# Substitutions in a minibinder against Streptomyces toxin Doc

The target was toxin Doc from Streptomyces: MDLHIDIRWLLDRQEELLGKDLGVRDYSGLVAAVARHRVNTPQLDMGTPDAYWRAAALLEQLVLLRPLPARNAYFAYGVAVAYIRASGEEIDDSFELWRDLITDIRALRLTVYDIADRMRSWSSNG

The starting binder was: QSREERRELREERRKILEDLLDKMMKYLRERRRKHGPTPETREMYRKVQDLFDELMDEEEEEQ

The two are predicted to dock like this:
């Protein structure tokens, strides 16, 4: 399922996850996340990006740009999970997995493709 | 206590708190599914967010 979201969708998720009191410190971070997730980045072996790639784009931008005054990691995590599930896919939401992932994103160790690959790997049986 | 023992205790504490966080998030998800959002769960969501940030910031500091 190829779900494209907008800033309204992100603001709705903020309200669901964090309530109404926190607000937005920098809307440009939300704009960047929306823009990044909508990009079609063709690869010969993938075609259009899947739900995990698009969630990775959202997660990356929200983690790095921190559009909220506080709770940005929690927000980015909740948005990514909500996006994947709204796309009809499953995702492991265990804190340890997302902590390790977000820590690596903050350290600039991962591309959006690496982030997506890691999320996909959590649902495979080894 | 030696430095190694303090590190081991800190790691054990972190694992316990991560398990607690996972259980709290699962409980709140289940409760929201059954009853919808309620004022009583608002405080629990705040505590979950605080613990999430604390554990996320602890990991960041160790980097």
């Amino acid at each position: 399922m190829d779900l494209h979201i907008d800033i309204r969708w992100l603001l709705d998720r903020q309200e669901e996850l964090l309530g109404k009191d926190l607000g937005v410190r920098d809307y440009s971070g939300l704009v960047a996340a929306v823009a990044r997730h909508r990009v079609n980045t063709p690869q010969l072996d993938m075609g259009t990006p899947d739900a995990y790639w698009r969630a990775a784009a959202l997660l990356e931008q929200l983690v790095l740009l921190r559009p909220l005054p506080a709770r940005n990691a929690y927000f980015a995590y909740g948005v990514a999970v909500a996006y994947i599930r709204a796309s009809g896919e499953e995702i492991d939401d265990s804190f340890e997995l997302w902590r390790d992932l977000i820590t690596d994103i903050r350290a600039l160790r991962l591309t959006v493709y690496d982030i997506a690959d890691r999320m996909r790997s959590w649902s495979s049986n080894g | 206590q030696s430095r190694e023992e303090r590190r081991e205790l800190r790691e054990e504490r972190r694992k316990i708190l991560e398990d607690l966080l996972d259980k709290m998030m699962k409980y709140l998800r289940e409760r929201r599914r059954k009853h919808g959002p309620t004022p009583e769960t608002r405080e629990m969501y705040r505590k979950v967010q605080d613990l999430f940030d604390e554990l996320m910031d602890e990991e960041e500091e160790e980097q």

All structures and binding effects described here came from computation, not measurement.

## Round 1: p.Leu21Asn+p.Asp22Pro+p.Phe52Leu

Variant p.Leu21Asn+p.Asp22Pro+p.Phe52Leu showed a large loss in predicted affinity. All three original residues had touched target Phe95, with Phe52 also meeting target Ala73, Tyr74 and Tyr77. The variant could not be placed reliably; reduced hydrophobic contact and a helix-breaking proline were both suspects. The starting binder remained the template, the best design so far and the basis for the next round.

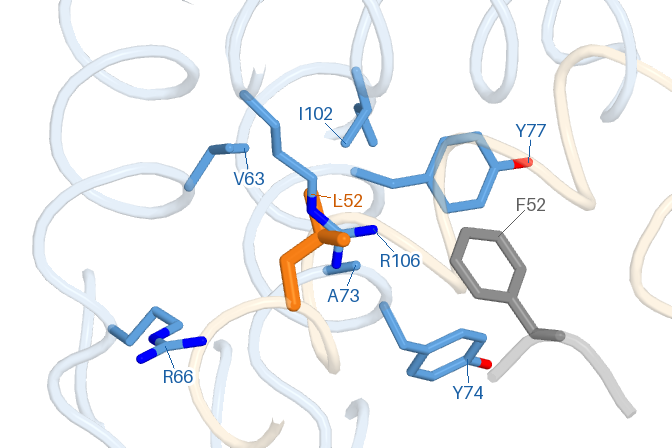
Substitution p.Phe52Leu, overlaid on the earlier pose near target Ala73, Tyr74 and Tyr77, with the old side chain gray, the new one orange and target residues blue. Each close-up shows one of several predicted models, with close polar atoms joined by dashes; the text goes by what most predictions agree on, which may be fewer bonds.

## Round 2: p.Arg46Ala

With p.Arg46Ala in place, the binder was predicted to bind worse, and the template stayed. Both side chains only grazed target Arg71, so the contacts did not explain the loss.

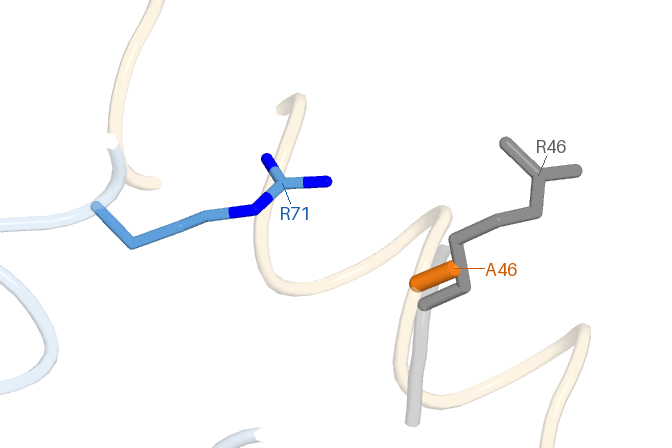
Substitution p.Arg46Ala beside target Arg71.

## Round 3: p.Asp22Thr+p.Leu55Phe+p.Met56Tyr

The modelled p.Asp22Thr+p.Leu55Phe+p.Met56Tyr mutant looked like a large step backward and was dropped. Binder Asp22 had hydrogen-bonded to the backbone of target Phe95, against which binder Leu55 and Met56 rested. No dependable complex emerged, perhaps because two new rings crowded that patch.

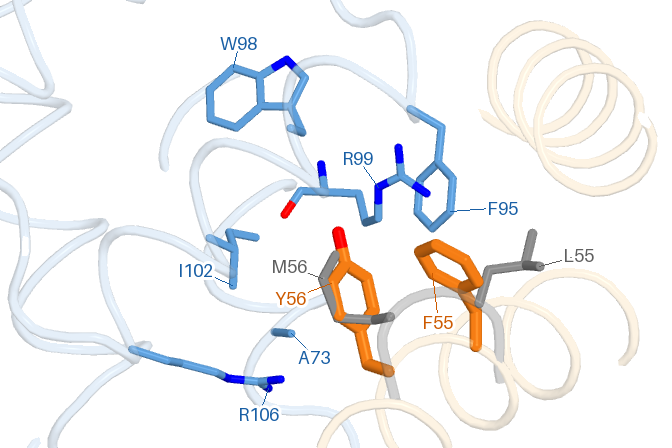
Substitutions p.Leu55Phe+p.Met56Tyr near target Phe95, Arg99 and Ile102.

## Round 4: p.Glu18Tyr+p.Glu59Thr

Carrying p.Glu18Tyr+p.Glu59Thr, the binder was expected to bind less readily and was set aside. Both glutamates had contacted target Arg99, Glu18 through a salt bridge. The new contacts were uncertain, but removing negative charge beside an arginine may have hurt.

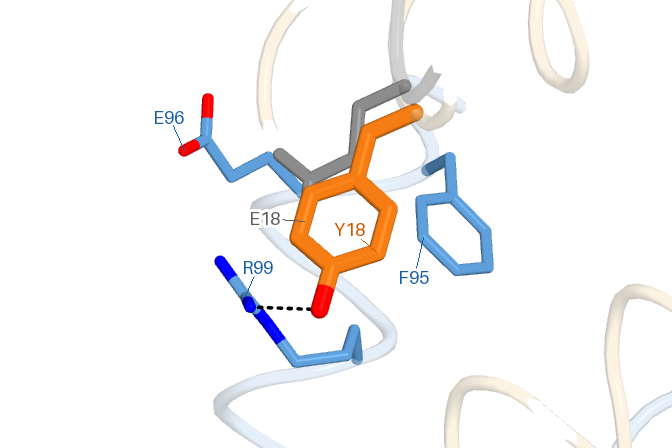
Substitution p.Glu18Tyr near target Phe95, Glu96 and Arg99.

## Round 5: p.Arg14Glu+p.Arg29Lys+p.Asp50Tyr

The p.Arg14Glu+p.Arg29Lys+p.Asp50Tyr variant was a far worse predicted binder than the template. Binder Arg14 had faced the like charge of target Arg99, while binder Arg29 and Asp50 formed salt bridges with target Asp93 and Arg71, respectively. Tyrosine could not preserve the latter bridge, but without a trustworthy pose the cause stayed open.

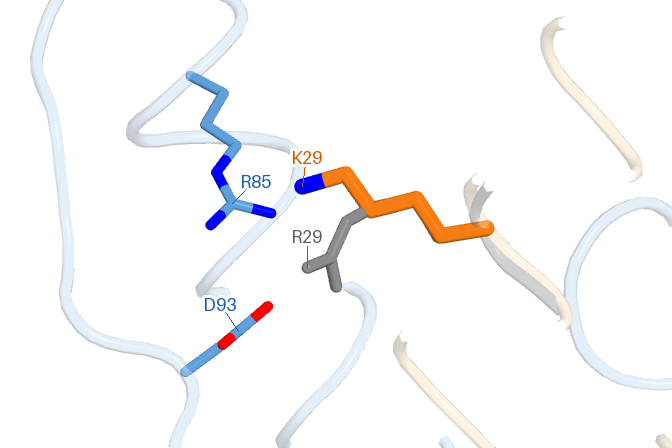
Substitution p.Arg29Lys, overlaid on the earlier pose near target Arg85 and Asp93.

## Round 6: p.Arg46Trp+p.Leu55Val

The computed affinity of p.Arg46Trp+p.Leu55Val trailed far behind the template's. Binder Arg46 had skimmed target Arg71, and binder Leu55 had leaned on target Phe95. The variant's placement was unresolved; tryptophan may have been too bulky, or valine too short and unfavorable for a helix.

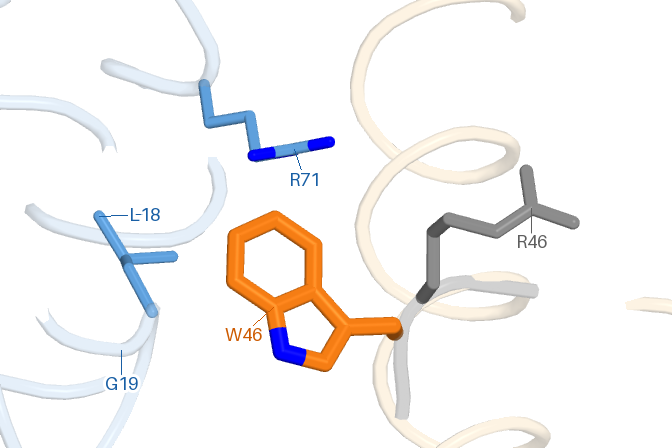
Substitution p.Arg46Trp near target Leu18, Gly19 and Arg71.

## Round 7: p.Asp50Glu

Variant p.Asp50Glu showed a loss in predicted affinity and was not kept. Binder Asp50 had paired with target Arg71. Glutamate preserved the charge yet gave no reliable pose, suggesting that side-chain length also mattered.

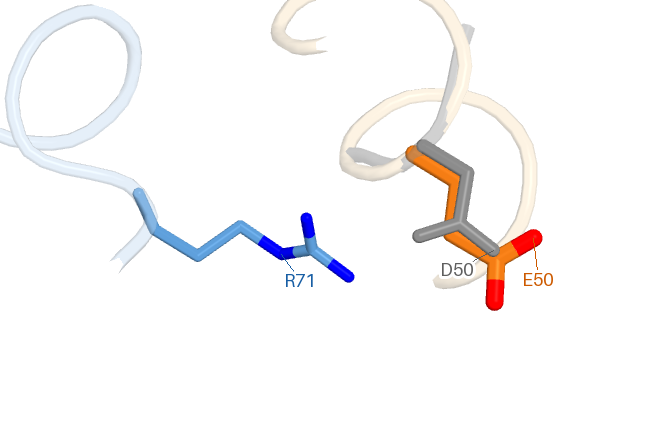
Substitution p.Asp50Glu beside target Arg71.

## Round 8: p.Gln49Ser+p.Asp53Glu+p.Met56Leu

With p.Gln49Ser+p.Asp53Glu+p.Met56Leu in its second helix, the binder was predicted to bind better and became the template. Ser49 gave up glutamine's contacts with target Leu17 and Leu18 but stayed against Arg71 and Tyr74. Binder Glu53 traded a salt bridge with target Arg71 for one with Arg106, and hydrogen-bonded to the target backbone at Ala73 and Tyr74. Binder Leu56 left target Phe95 for Arg106, retaining Arg99 and Ile102. Glutamate's longer reach may have helped, though no substitution was tested alone.

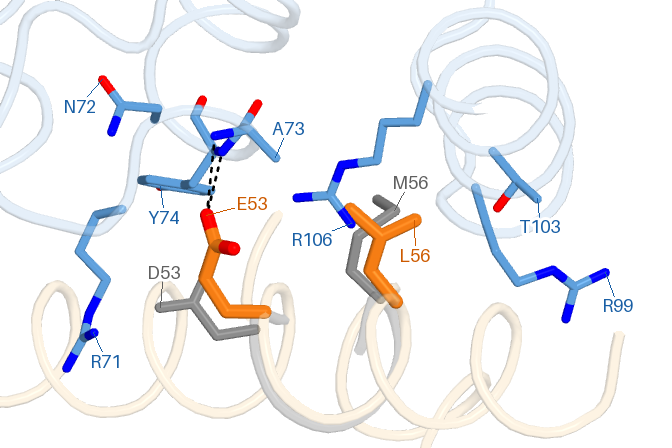
Substitutions p.Asp53Glu+p.Met56Leu near target Arg71, Ala73, Tyr74 and Arg106.

## Round 9: p.Met25Ile

The modelled p.Met25Ile mutant looked like a step backward and was discarded. Met25, in the binder's first helix, had lain against target Tyr77 and Phe95, whereas isoleucine scarcely reached Tyr77. A long, flexible chain probably suited these rings better than a short, branched one.

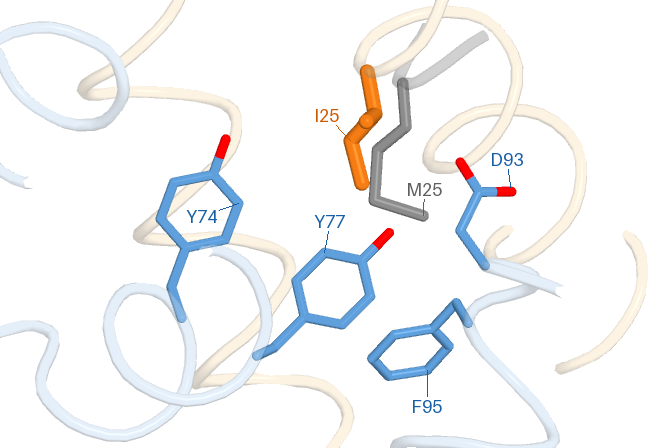
Substitution p.Met25Ile near target Tyr77 and Phe95.

## Round 10: p.Ser49Tyr+p.Phe52Met

Carrying p.Ser49Tyr+p.Phe52Met, the binder was expected to bind less readily than the template. Tyr49 took over target Ala73, Tyr74, Tyr77 and Phe95, formerly covered by binder Phe52, while Met52 met target Phe95, Arg99 and Ile102. The pose shifted, costing binder Glu18 its salt bridge and Asp22 its hydrogen bond, losses that apparently outweighed the new contacts.

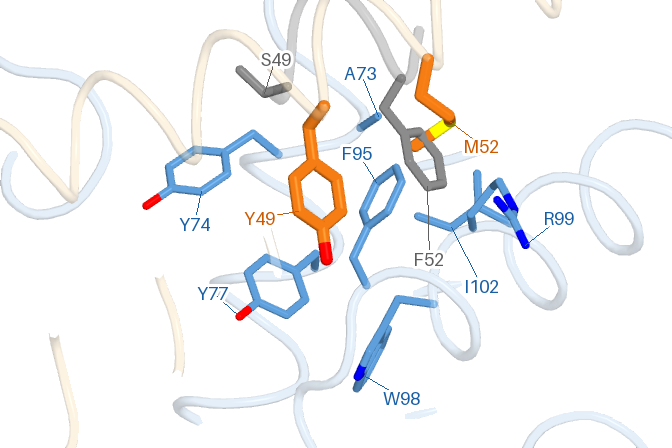
Substitutions p.Ser49Tyr+p.Phe52Met near target Tyr74, Tyr77 and Phe95, with the old binder overlaid on the new pose.

## Round 11: p.Asp22Asn

The p.Asp22Asn variant was a better predicted binder than the template and replaced it. Asn22 kept the hydrogen bond to the backbone of target Phe95 and added one to target Glu96. A neutral amide can donate a hydrogen bond to a carboxylate that aspartate would repel, which likely explained the gain.

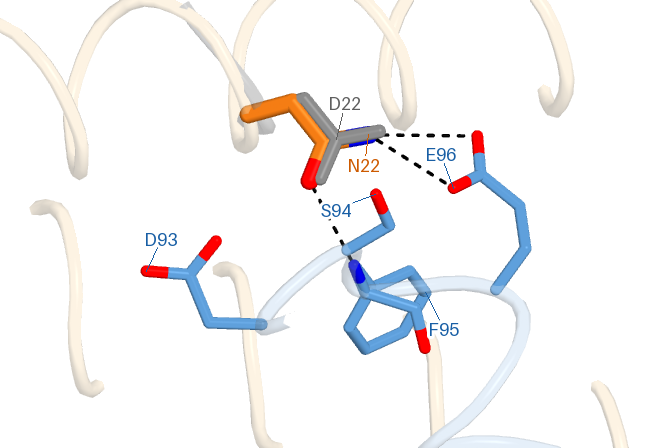
Substitution p.Asp22Asn near target Phe95 and Glu96.

## Round 12: p.Val48Met+p.Glu53Ala+p.Leu55Phe

The computed affinity of p.Val48Met+p.Glu53Ala+p.Leu55Phe fell far below the template's. Binder Val48 and Leu55 had touched target Tyr74 and Phe95, respectively, and larger replacements may have fitted poorly. Alanine also lacked the carboxylate behind binder Glu53's hydrogen bonds and salt bridge. No credible pose emerged to separate these explanations.

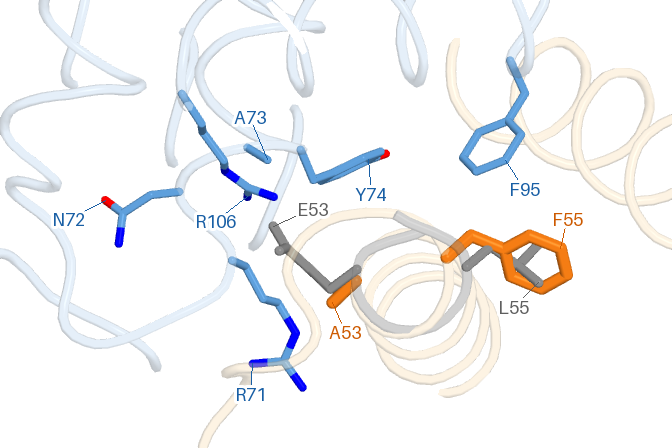
Substitutions p.Glu53Ala+p.Leu55Phe near target Ala73, Tyr74, Phe95 and Arg106.

## Round 13: p.Glu18Asp+p.Arg32Asp+p.Glu53Asn

Variant p.Glu18Asp+p.Arg32Asp+p.Glu53Asn showed a large loss in predicted affinity and was dropped. The original residues had engaged target Arg99, Glu16 and Arg106, respectively. The new arrangement was uncertain, but shorter side chains may have fallen out of reach, and binder Asp32 could have repelled target Glu16.

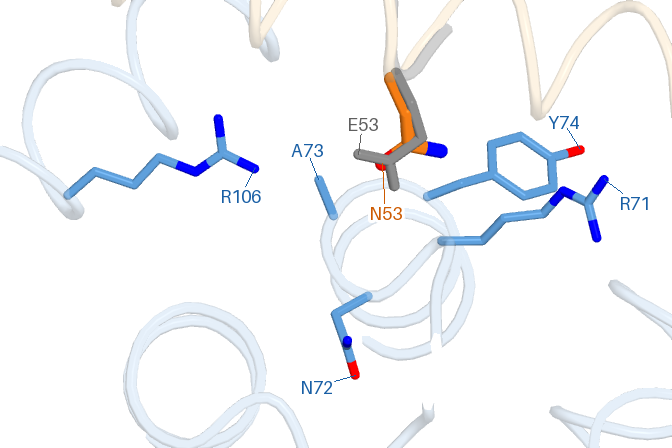
Substitution p.Glu53Asn near target Arg71, Ala73, Tyr74 and Arg106.

## Round 14: p.Leu28Phe+p.Glu59Ala

With p.Leu28Phe+p.Glu59Ala in place, the binder was predicted to bind better and became the template. Leu28 had lacked a steady contact, whereas Phe28 brushed target Glu16, Leu17 and Tyr74. Binder Ala59 still touched target Arg99 but put no negative charge beside target Asp100. Binder Tyr45 also settled against target Leu17, Leu18 and Gly19. Added packing, reduced repulsion or both may have helped.

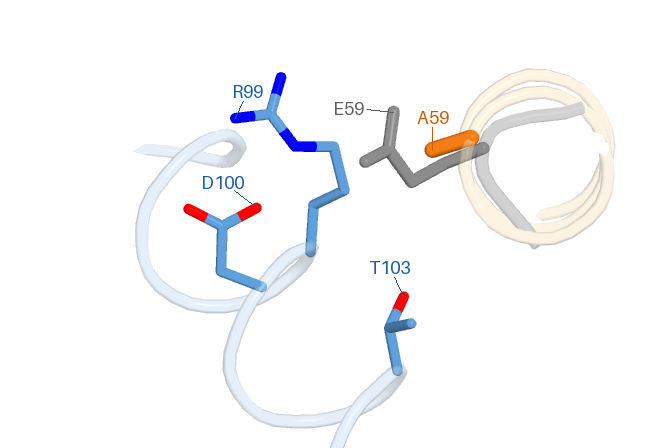
Substitution p.Glu59Ala near target Arg99, Asp100 and Thr103.

## Round 15: p.Met25Ile+p.Pro37Met+p.Asp50Glu

The modelled p.Met25Ile+p.Pro37Met+p.Asp50Glu mutant looked like a step backward and was not kept. Ile25 still met target Tyr77, binder Glu50 kept the bridge to target Arg71, and Met37 in the binder's loop newly reached target Glu16. Binder Arg32 lost its hydrogen bond to that residue. These contacts explained little, but the substitutions at 25 and 50 had each fared worse alone.

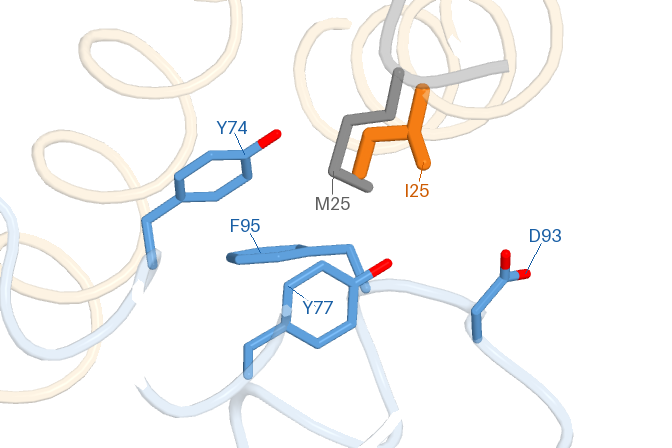
Substitution p.Met25Ile near target Tyr74, Tyr77 and Phe95.

## Round 16: p.Pro37Met+p.Tyr45Gly

Carrying p.Pro37Met+p.Tyr45Gly, the binder was expected to bind more readily and became the template. Unlike proline, Met37 rested on target Glu16. Binder Gly45 surrendered most of tyrosine's contact with target Leu17, Leu18 and Gly19, while binder Phe28 now packed against Leu17. Removing one ring may have made room for another, but neither substitution could be credited alone.

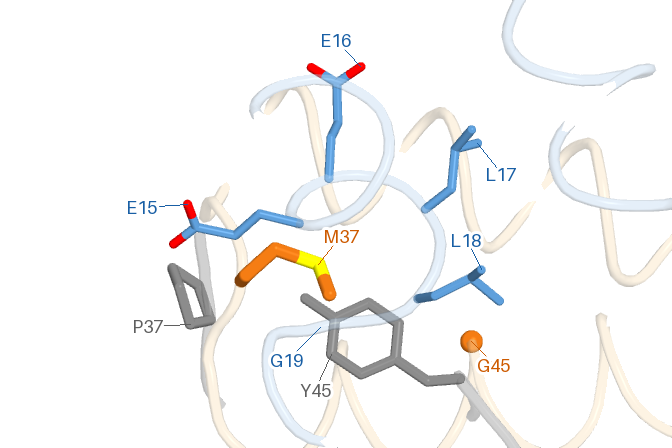
Substitutions p.Pro37Met+p.Tyr45Gly near target Glu16, Leu17, Leu18 and Gly19.

## Round 17: p.Glu18Phe+p.Asn22Lys+p.Arg46Asn

The p.Glu18Phe+p.Asn22Lys+p.Arg46Asn variant was a far worse predicted binder than the template. Phe18 still touched target Phe95 but lost the salt bridge to Arg99. Binder Lys22 exchanged hydrogen bonds with target Phe95 and Glu96 for a bridge to Asp93, while binder position 46 stayed peripheral. The new bridge apparently could not offset the lost polar contacts.

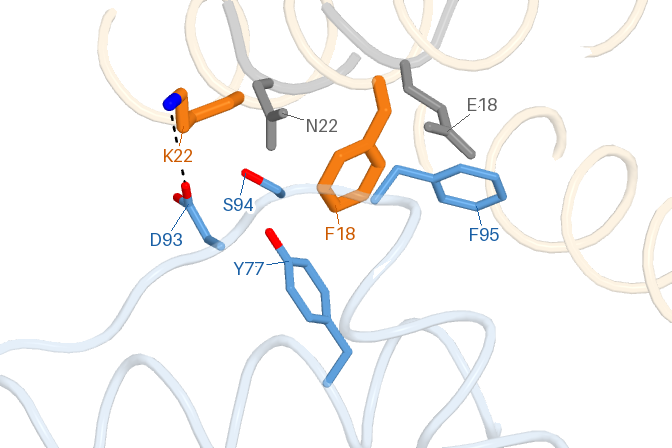
Substitutions p.Glu18Phe+p.Asn22Lys near target Asp93, Ser94 and Phe95, with the old binder overlaid on the new pose.

## Round 18: p.Met25Leu+p.Phe28Tyr

The computed affinity of p.Met25Leu+p.Phe28Tyr trailed the template's. Leu25 kept contact with target Tyr77 but lost Phe95, and binder Tyr28 swapped packing on target Leu17 for a hydrogen bond to the Glu16 backbone. Reduced hydrophobic contact at either site could have been responsible.

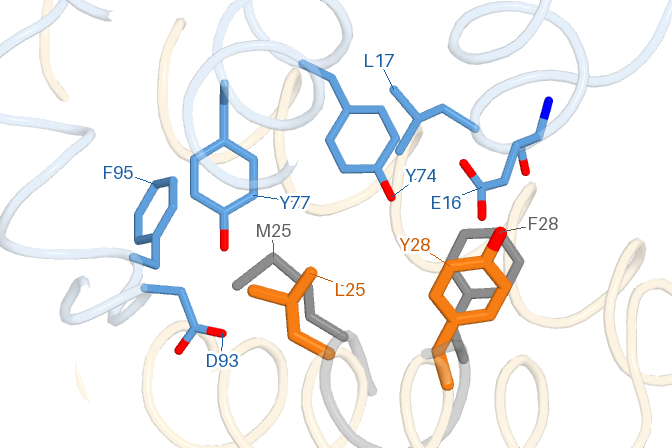
Substitutions p.Met25Leu+p.Phe28Tyr near target Glu16, Leu17, Tyr77 and Phe95.

## Round 19: p.Asn22Leu

Variant p.Asn22Leu showed a large loss in predicted affinity and was discarded. Leucine only skimmed target Asp93, Ser94 and Phe95, and binder Met25 lost contact with that phenylalanine. Since leucine is close to asparagine in size, the missing hydrogen bonds to target Phe95 and Glu96 were the likely cause.

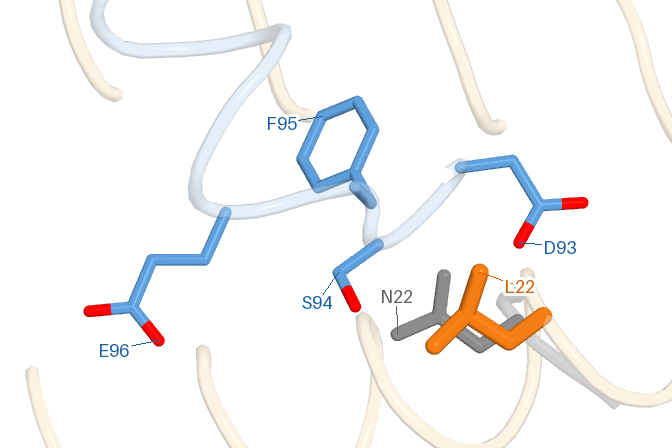
Substitution p.Asn22Leu near target Asp93, Ser94, Phe95 and Glu96.

## The resulting design and what Doc favored

The best design came from round 16 and was predicted to bind far better than the start. It carried p.Asp22Asn+p.Leu28Phe+p.Pro37Met+p.Tyr45Gly+p.Gln49Ser+p.Asp53Glu+p.Met56Leu+p.Glu59Ala.

Its sequence was: QSREERRELREERRKILEDLLNKMMKYFRERRRKHGMTPETREMGRKVSDLFEELLDEAEEEQ

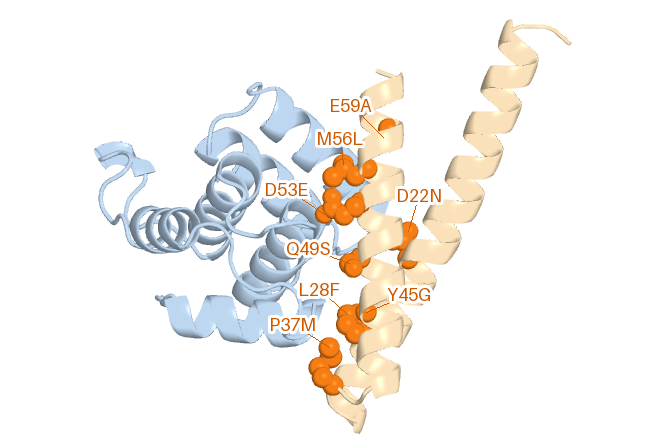
The final complex, with the target pale blue, the binder pale orange and side chains differing from the start as orange spheres.

The predictions favored hydrophobic cover for target Tyr74, Tyr77, Phe95 and Ile102, supplied by binder Leu21, Met25, Val48, Phe52, Leu55 and Leu56. Nearby, binder Phe28 and Met37 extended the interface to target Leu17 and Glu16.

Around that core, they favored polar side chains of suitable length. The clearest case was the amide of binder Asn22, bonding to target Phe95 and Glu96. Binder Glu53 reached the target backbone at Ala73 and Tyr74, while the binder's acidic Glu18, Asp50, Asp57 and Glu60 paired with target Arg99, Arg71 or Arg106. Small residues at binder positions 49 and 59 were accommodated, though never tested alone.

Single substitutions argued against leucine at binder position 22, isoleucine at 25, alanine at 46 and glutamate at 50. Less directly, predictions for combined substitutions favored keeping Phe52, Leu55 and the glutamates at 18 and 53, and avoiding aromatic bulk at 49, 55 and 56.